# Reading a Nanobody Interface on a Helical Target

## The surface under the binder

Let's begin with the surface our binder covers. It is mostly helical, with a short loop at one end. Greasy side chains form a central patch, and charged ones surround it, many of them acidic. The target is an aminoacyl tRNA synthase complex protein, possibly one domain of it, and the binder is a nanobody.

Target sequence: MRIIKAIRNAKRLEKENAELRKAIEEALQDLQDTECPLGVRALSASIRLERALEKDSEELQLNRIQKK

Starting binder: QVQLVESGGGLVQAGGSLRLSCAASGYLSDDYSIGWFRQAPGKEREGVAAMISSRGTTLYADSVKGRFTISRDKGKNTVYLQMDSLKPEDTATYYCAAIRLSGSSRPYIQWGQGTQVTVSS

Predicted starting complex, target first:
Amino acid sequence: MRIIKAIRNAKRLEKENAELRKAIEEALQDLQDTECPLGVRALSASIRLERALEKDSEELQLNRIQKK
Amino acid sequence: QVQLVESGGGLVQAGGSLRLSCAASGYLSDDYSIGWFRQAPGKEREGVAAMISSRGTTLYADSVKGRFTISRDKGKNTVYLQMDSLKPEDTATYYCAAIRLSGSSRPYIQWGQGTQVTVSS
């Protein structure tokens, strides 16, 4: 059913969006932590964001394989 | 607890190359990143390069991009920083660091002891 596929896609996108928002929020917390040196804050925030983008790309590849 | 041992620092002429090594002892989970920071006299410690996952994704500071290369020795738990086309501005104490991120908690960093790199003109 096309409706069932659309609902499944919407749930997947909602989950991915929430994970990206969480990574952004955690990176912002790192950057705002003035007790931590600036270079450390910048790097830890960058790591959180890059890992979230990496995971998102990995999930796209798995979905492509599963369509076989 | 991870222990980090740096090596490979020294004195080189501008345009020269050095290779820094960071040997990590102990277990490193998939959540860790290993990277290099540097601190010149009178400046704040700054990030230089990091290997942010076991999959090999890397980050570089703009000032070193294209000149420095971070890499990892499979199975030896060692991270390298190949530094080419060195400039006097690269003179600093270089620190290896293991970075663990746990949700909203403050990042945990285990520092190495530092190795001096001096680039003469």
């Amino acid at each position: 059913m096309r409706i069932i596929k659309a609902i499944r896609n919407a749930k997947r996108l909602e989950k991915e969006n929430a994970e990206l928002r969480k990574a952004i929020e955690e990176a912002l917390q790192d950057l705002q932590d003035t007790e931590c040196p600036l270079g450390v804050r910048a790097l830890s925030a960058s790591i959180r964001l890059e890992r979230a983008l990496e995971k998102d790309s990995e999930e796209l590849q798995l979905n492509r394989i599963q369509k076989k | 607890q991870v222990q980090l041992v740096e090596s490979g620092g020294g004195l080189v002429q501008a345009g020269g190359s050095l290779r820094l090594s960071c040997a990590a002892s102990g277990y490193l989970s998939d959540d860790y990143s290993i990277g290099w920071f540097r601190q010149a006299p009178g400046k704040e410690r700054e990030g230089v390069a990091a290997m942010i996952s076991s999959r090999g994704t890397t980050l570089y500071a703009d000032s070193v991009k294209g000149r420095f290369t971070i890499s990892r020795d499979k199975g030896k738990n060692t991270v390298y920083l190949q530094m080419d086309s060195l400039k006097p501005e690269d003179t600093a104490t270089y620190y290896c660091a293991a970075i663990r991120l746990s949700g909203s908690s403050r990042p945990y960093i285990q520092w190495g002891q530092g190795t001096q790199v001096t680039v003469s003109s």

Numbering runs sequentially along each chain, so it won't match antibody schemes. The target's greasy patch includes Val40, Leu43 and Ile47. Acids lie on both sides: Asp30, Asp33 and Glu35 towards one end, Glu50, Glu54 and Glu58 towards the other. Arg48 and Arg51 add positive charge.

Everything here is computed, not measured: the structures are predicted, and each mutation's effect is inferred from a structure prediction model's own score for the interface. Whether any of these designs really binds is unknown. I call the running best "the incumbent", and each variant is built on it.

## S53D/P107Y

Against the target, the S53D/P107Y variant is predicted to perform worse than the incumbent, which stays. In the incumbent, binder Ser53 in CDR2 hydrogen-bonds to target Glu54, and Pro107 in CDR3 rests against target Asp30 and Ser44. The variant has no reliable modelled placement, so its new contacts can't be read. An acid facing Glu54 probably meets repulsion, but the pair can't be separated.

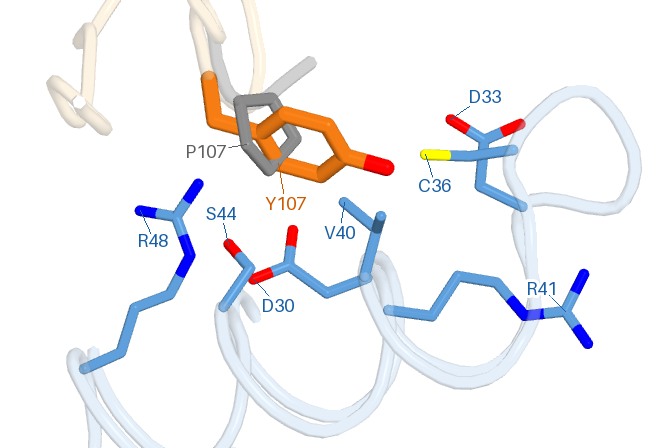
Close-up of P107Y, old side chain gray, new one orange and target residues blue, including Asp30, Asp33, Ser44 and Arg48. Only one of the repeated predictions is pictured each time, with dashes for its possible hydrogen bonds; the text counts only contacts that most of the models share.

## R55S/G103F

Now R55S/G103F on this binder: the model expects looser binding than the incumbent's, so neither mutation is kept. Arg55 in CDR2 forms a salt bridge with target Glu58, while Gly103 in CDR3 makes a backbone hydrogen bond to target Arg48. Again the variant's pose is too uncertain to interpret. Serine has no charge to offer Glu58, a likely handicap, though G103F may share the blame.

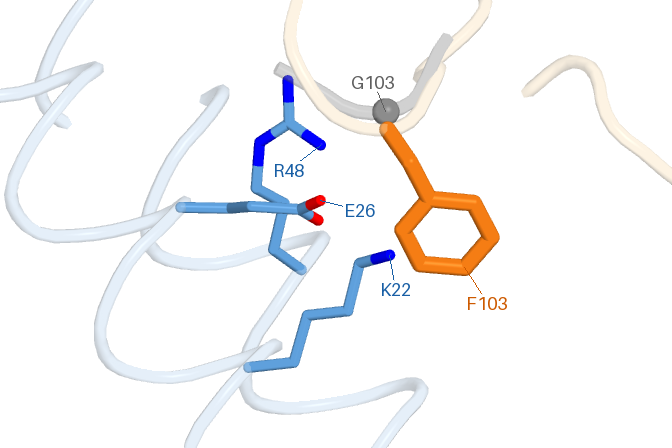
Close-up of G103F, with target residues Lys22, Glu26 and Arg48.

## T57S/P107R

With T57S/P107R in place, the binder is predicted to outdo the incumbent, and both mutations carry forward. In CDR2, Ser57 keeps Thr57's hydrogen bond to target Glu54. In CDR3, Pro107 only rested against Asp30 and Ser44; Arg107 forms salt bridges with target Asp30 and Asp33 and touches Cys36 and Ser44. Positive charge among acids is the likely benefit, even though neighboring Arg106 loses its own salt bridge with Asp33.

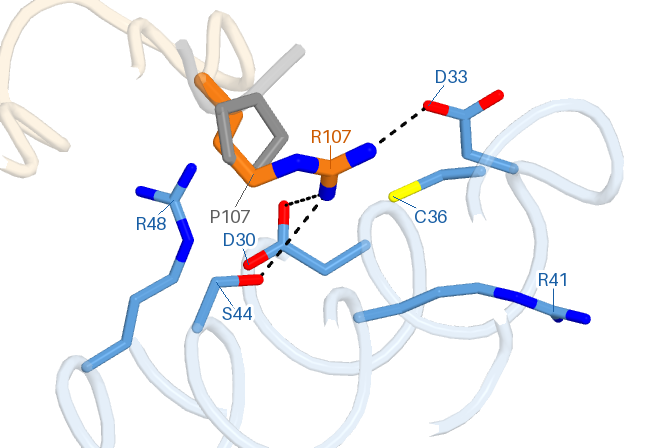
Close-up of P107R, with target residues Asp30, Asp33, Cys36 and Ser44.

## I52K/I99Y

I52K/I99Y is worth a look, because it is predicted to impair binding severely; the incumbent stays. Ile52 in CDR2 lies against target Ile47 and Glu50, with a backbone hydrogen bond to Arg51. Ile99 in CDR3 has only marginal contact with Ile47. No trustworthy pose emerges for the variant. Lysine's charge probably suits neither greasy Ile47 nor positive Arg51, but I99Y came along too.

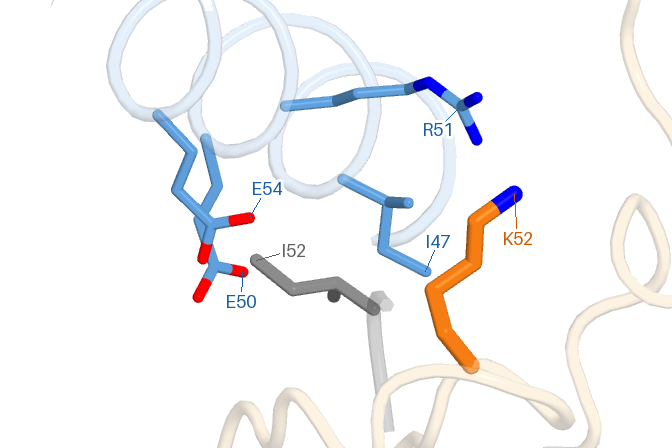
Close-up of I52K, with target residues Ile47, Glu50, Arg51 and Glu54.

## L101Y

Against the target, the L101Y variant is predicted to perform better than the incumbent, and it takes over. Leu101 in CDR3 sits against target Ser44, Ile47 and Arg48, with a backbone hydrogen bond to Arg48. Tyr101 gives up that bond, but its side chain hydrogen-bonds to the backbone of Ser44 and covers Ile47, Arg48 and Arg51. A side chain both aromatic and polar plausibly suits this mixed surface better than leucine.

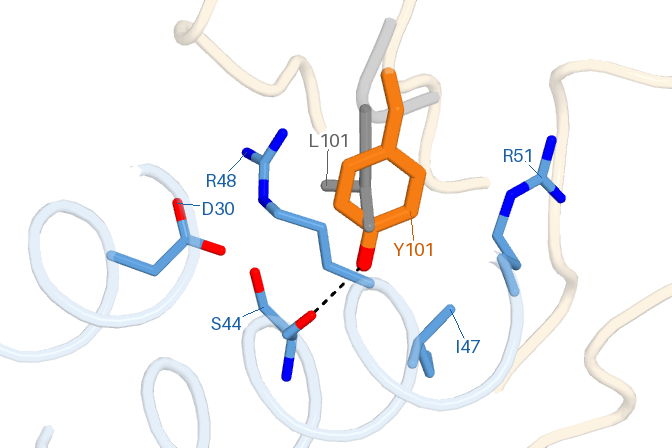
Close-up of L101Y, with target residues Asp30, Ser44, Ile47, Arg48 and Arg51.

## Y32L/S33K

Next, Y32L/S33K on this binder: predicted binding is far looser, and the incumbent stays. Both positions are in CDR1. Tyr32 just grazes target Arg51, while Ser33 hydrogen-bonds to Arg51 and lies against Ile47. The variant's placement can't be trusted. Lysine beside Arg51 sets positive against positive, a likely problem, though Y32L isn't tested separately.

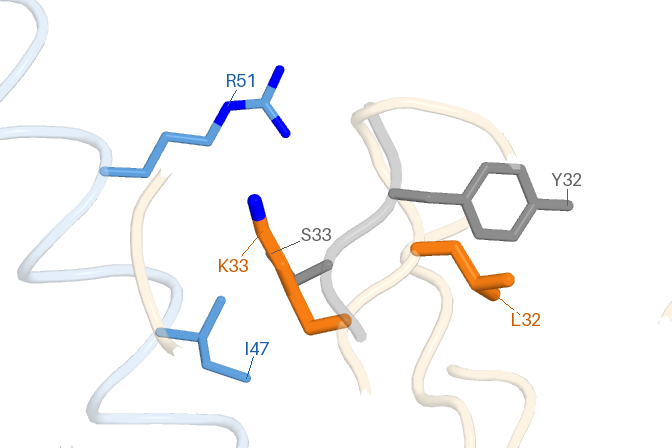
Close-up of S33K and Y32L, with target residues Ile47 and Arg51.

## I52V/G103Q

With I52V/G103Q in place, the binder is predicted to outperform the incumbent, and both mutations are kept. Val52 retains Ile52's contacts with target Glu50 and Arg51, including the backbone hydrogen bond to Arg51, but lets go of Ile47. Position 103 has no steady target contact before or after. The direct changes don't explain the gain. Nearby, Arg55 and Ser57 do pick up contacts with Glu54, which may help.

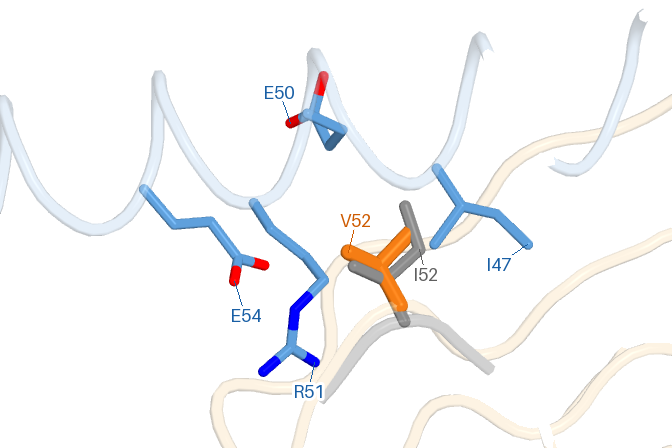
Close-up of I52V, with target residues Ile47, Glu50, Arg51 and Glu54.

## S33L/S105D

S33L/S105D is worth a look, because it is predicted to impair binding badly; the incumbent stays. Ser33 hydrogen-bonds to target Arg51 and touches Ile47. Ser105 in CDR3 touches and hydrogen-bonds to target Glu26, with a backbone hydrogen bond to Arg48. The variant yields no dependable pose. Aspartate near Glu26 brings two negative charges together, one plausible cause, but the pair leaves the blame shared.

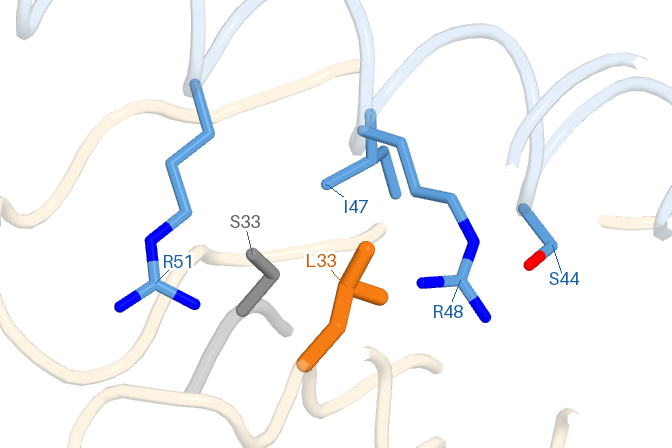
Close-up of S33L, with target residues Ser44, Ile47, Arg48 and Arg51.

## S105Q

Against the target, the S105Q variant is predicted to perform on par with the incumbent, which stays. Gln105 loses Ser105's contacts with target Glu26 and Arg48 and finds no steady replacement. In CDR1, Tyr32 gains a backbone hydrogen bond to Arg51. That may offset the loss; at least, the contacts at 105 don't seem essential.

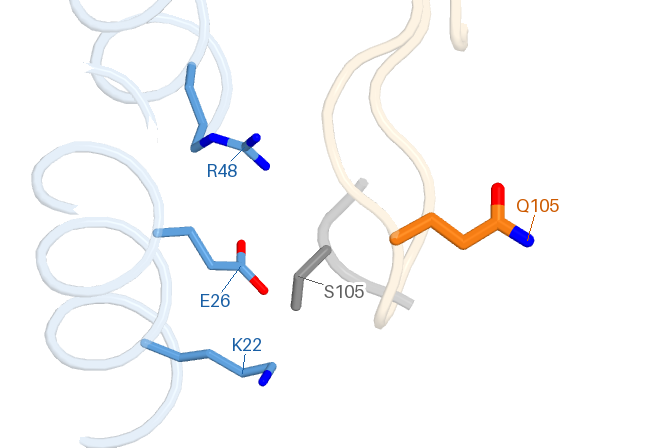
Close-up of S105Q, with target residues Lys22, Glu26 and Arg48.

## Y32R/S102Y/S105Q/I109F

Now Y32R/S102Y/S105Q/I109F on this binder: the prediction is tighter binding, and all four mutations carry forward. Arg32, like Tyr32, just grazes target Arg51. In CDR3, Tyr102 gains a backbone hydrogen bond to Arg48, where Ser102 had no steady contact. Gln105 keeps the backbone bond to Arg48 but loses Glu26. Ile109 had slight contact with Val40; Phe109 lies firmly against Val40 and Ser44. Its larger greasy surface may help, but only S105Q has been tried alone, with no clear effect.

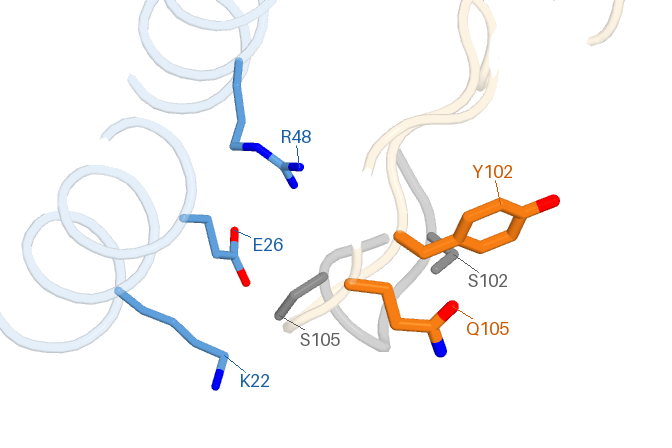
Close-up of S105Q and S102Y, with target residues Lys22, Glu26 and Arg48.

## D31E/Y102R

With D31E/Y102R in place, the binder appears, by prediction, to match the incumbent, which stays. In CDR1, Glu31 keeps Asp31's backbone hydrogen bond to target Arg51. Arg102 loses Tyr102's backbone bond to Arg48 and is left with a glancing contact. The binder's own Asp30 gains a backbone bond to Arg51, perhaps balancing the account.

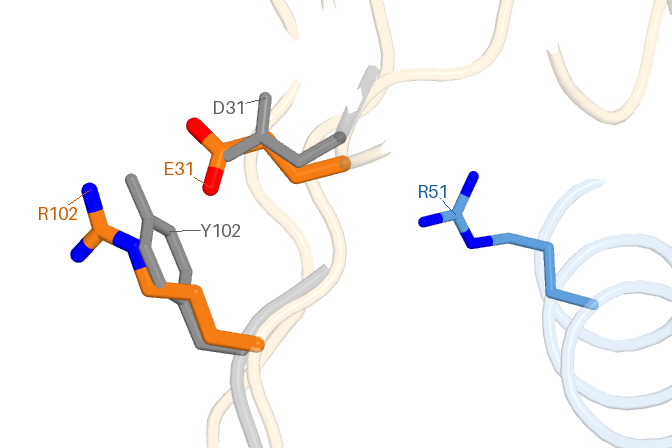
Close-up of Y102R and D31E, with target residue Arg51.

## A50Y/R107N

A50Y/R107N is worth a look, because it is predicted to impair binding heavily; the incumbent stays. Ala50 in CDR2 sits against target Leu43 and Ile47. Arg107 holds Asp30 and Asp33 through salt bridges and hydrogen-bonds to Ser44. The variant has no pose worth reading. Asparagine lacks the charge for those salt bridges, a likely cost, but the bulk of Tyr50 may matter as well.

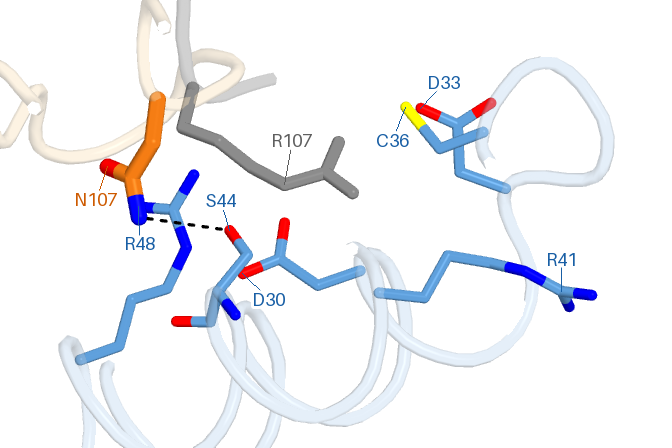
Close-up of R107N, with target residues Asp30, Asp33, Ser44 and Arg48.

## S33L/Y102F

Against the target, the S33L/Y102F variant is predicted to perform far worse than the incumbent, which stays. Leu33 rests against target Arg51 but can't replace Ser33's hydrogen bond to it. Phe102 has no steady contact, so Tyr102's backbone bond to Arg48 goes too. Ser57 also loses its packing against Glu50 and Glu54. Swapping a polar partner of Arg51 for a greasy one probably hurts, though the effects aren't separated.

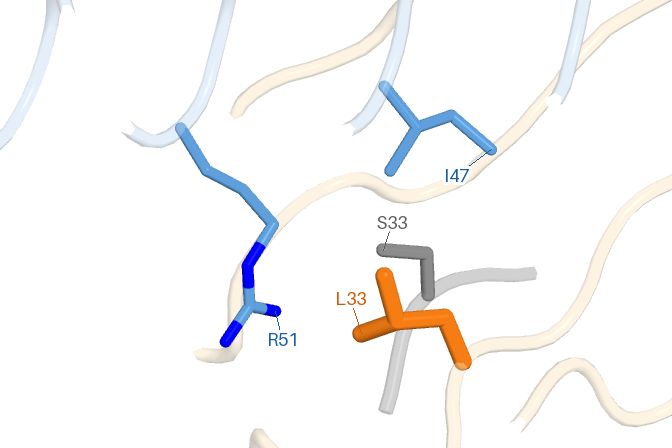
Close-up of S33L, with target residues Ile47 and Arg51.

## R55I/F109P

Next, R55I/F109P on this binder: the model predicts much looser binding, and the incumbent stays. Arg55 lies against target Glu54 and Glu58 and forms a salt bridge with Glu58; Phe109 covers Val40 and Ser44. The variant's pose is unreliable. Isoleucine can't answer acidic charge, and proline offers less greasy surface than phenylalanine, so either could contribute.

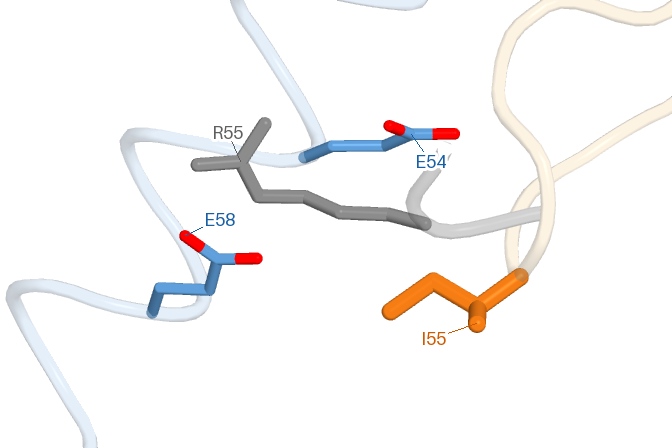
Close-up of R55I, with target residues Glu54 and Glu58.

## S33D/Y102R/Q103Y/F109Y

With S33D/Y102R/Q103Y/F109Y in place, the binder is predicted to fall far short of the incumbent, which stays. Yet Asp33 forms a salt bridge with target Arg51 and touches Ile47. Tyr103 hydrogen-bonds to Lys22, where Gln103 had only faint contact with Lys22 and Glu26. Tyr109 keeps Val40 and hydrogen-bonds to Ser44. Among the losses are Tyr102's and Gln105's backbone bonds to Arg48. The contacts don't adequately explain so large a drop.

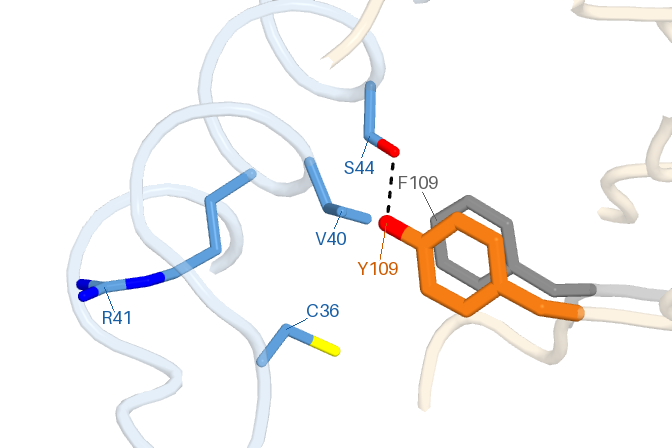
Close-up of F109Y, with target residues Cys36, Val40, Arg41 and Ser44.

## R106N

R106N is worth a look, because it alone is predicted to impair binding greatly; the incumbent stays. Arg106 in CDR3 forms salt bridges with target Asp33 and Glu35. Asn106 merely brushes Arg48, and Tyr101 loses its contacts with Ser44. Removing positive charge opposite two acids is the likely cause.

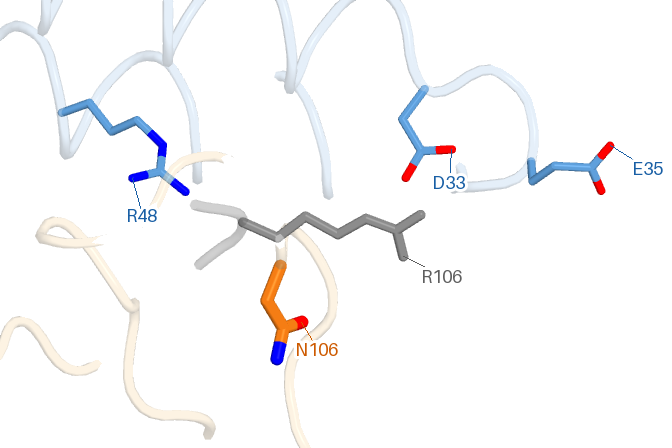
Close-up of R106N, with target residues Asp33, Glu35 and Arg48.

## R107H

Against the target, the R107H variant is predicted to perform far worse than the incumbent, which stays. His107 keeps a hydrogen bond to target Asp30 and contact with Ser44, but loses both salt bridges and its touch on Asp33. Histidine is smaller than arginine and less reliably charged, which probably explains much of the drop.

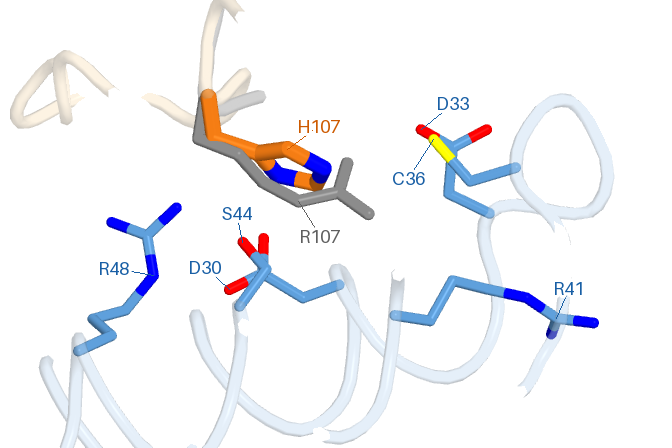
Close-up of R107H, with target residues Asp30, Asp33, Cys36 and Ser44.

## The overall best

The best design overall is the Y32R/S102Y/S105Q/I109F variant, which also carries T57S, P107R, L101Y, I52V and G103Q. It is predicted to be far better than the start, with moderate confidence in its interface.

Final binder: QVQLVESGGGLVQAGGSLRLSCAASGYLSDDRSIGWFRQAPGKEREGVAAMVSSRGSTLYADSVKGRFTISRDKGKNTVYLQMDSLKPEDTATYYCAAIRYYQSQRRYFQWGQGTQVTVSS

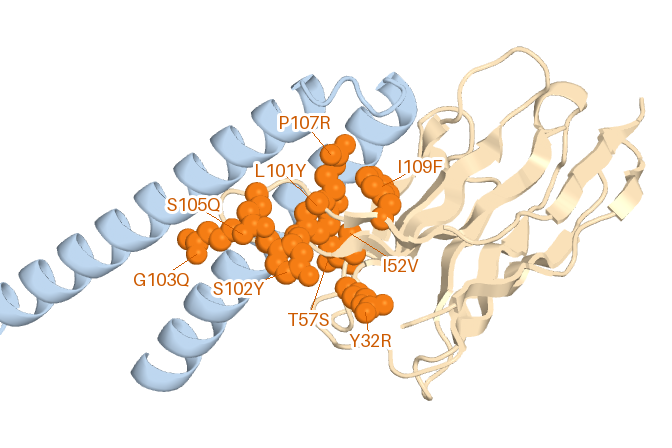
The whole final complex, target pale blue and binder pale orange, with side chains that differ from the start as orange spheres.

## What this target wants from a binder

The predictions favor positive charge at both acidic ends. Arg106 and Arg107 face Asp30, Asp33 and Glu35, and single mutations at each point to a large cost when arginine is lost. Arg55 faces Glu54 and Glu58; serine and isoleucine both fare worse there, though always with a second mutation.

Across the middle, the predictions favor Tyr101 over leucine, a clean comparison. They also suit a compact greasy residue at 52, small Ala50, and Phe109 against Val40, with less certainty because those tests are combined.

Near Arg51, Ser33 looks best left alone: lysine, leucine and aspartate all appear in losing combinations, even when aspartate gains a salt bridge. Ser53 and Ser57 suit Glu54 as small polar partners. Position 105 accepts serine or glutamine, and 102 seems tolerant of arginine in one pairing.

What to avoid, then, is giving up the arginines that face acids, and, more tentatively, placing acids near Glu26 or Glu54 or lysine beside Arg51. And a new contact, however attractive, doesn't guarantee a better predicted binder.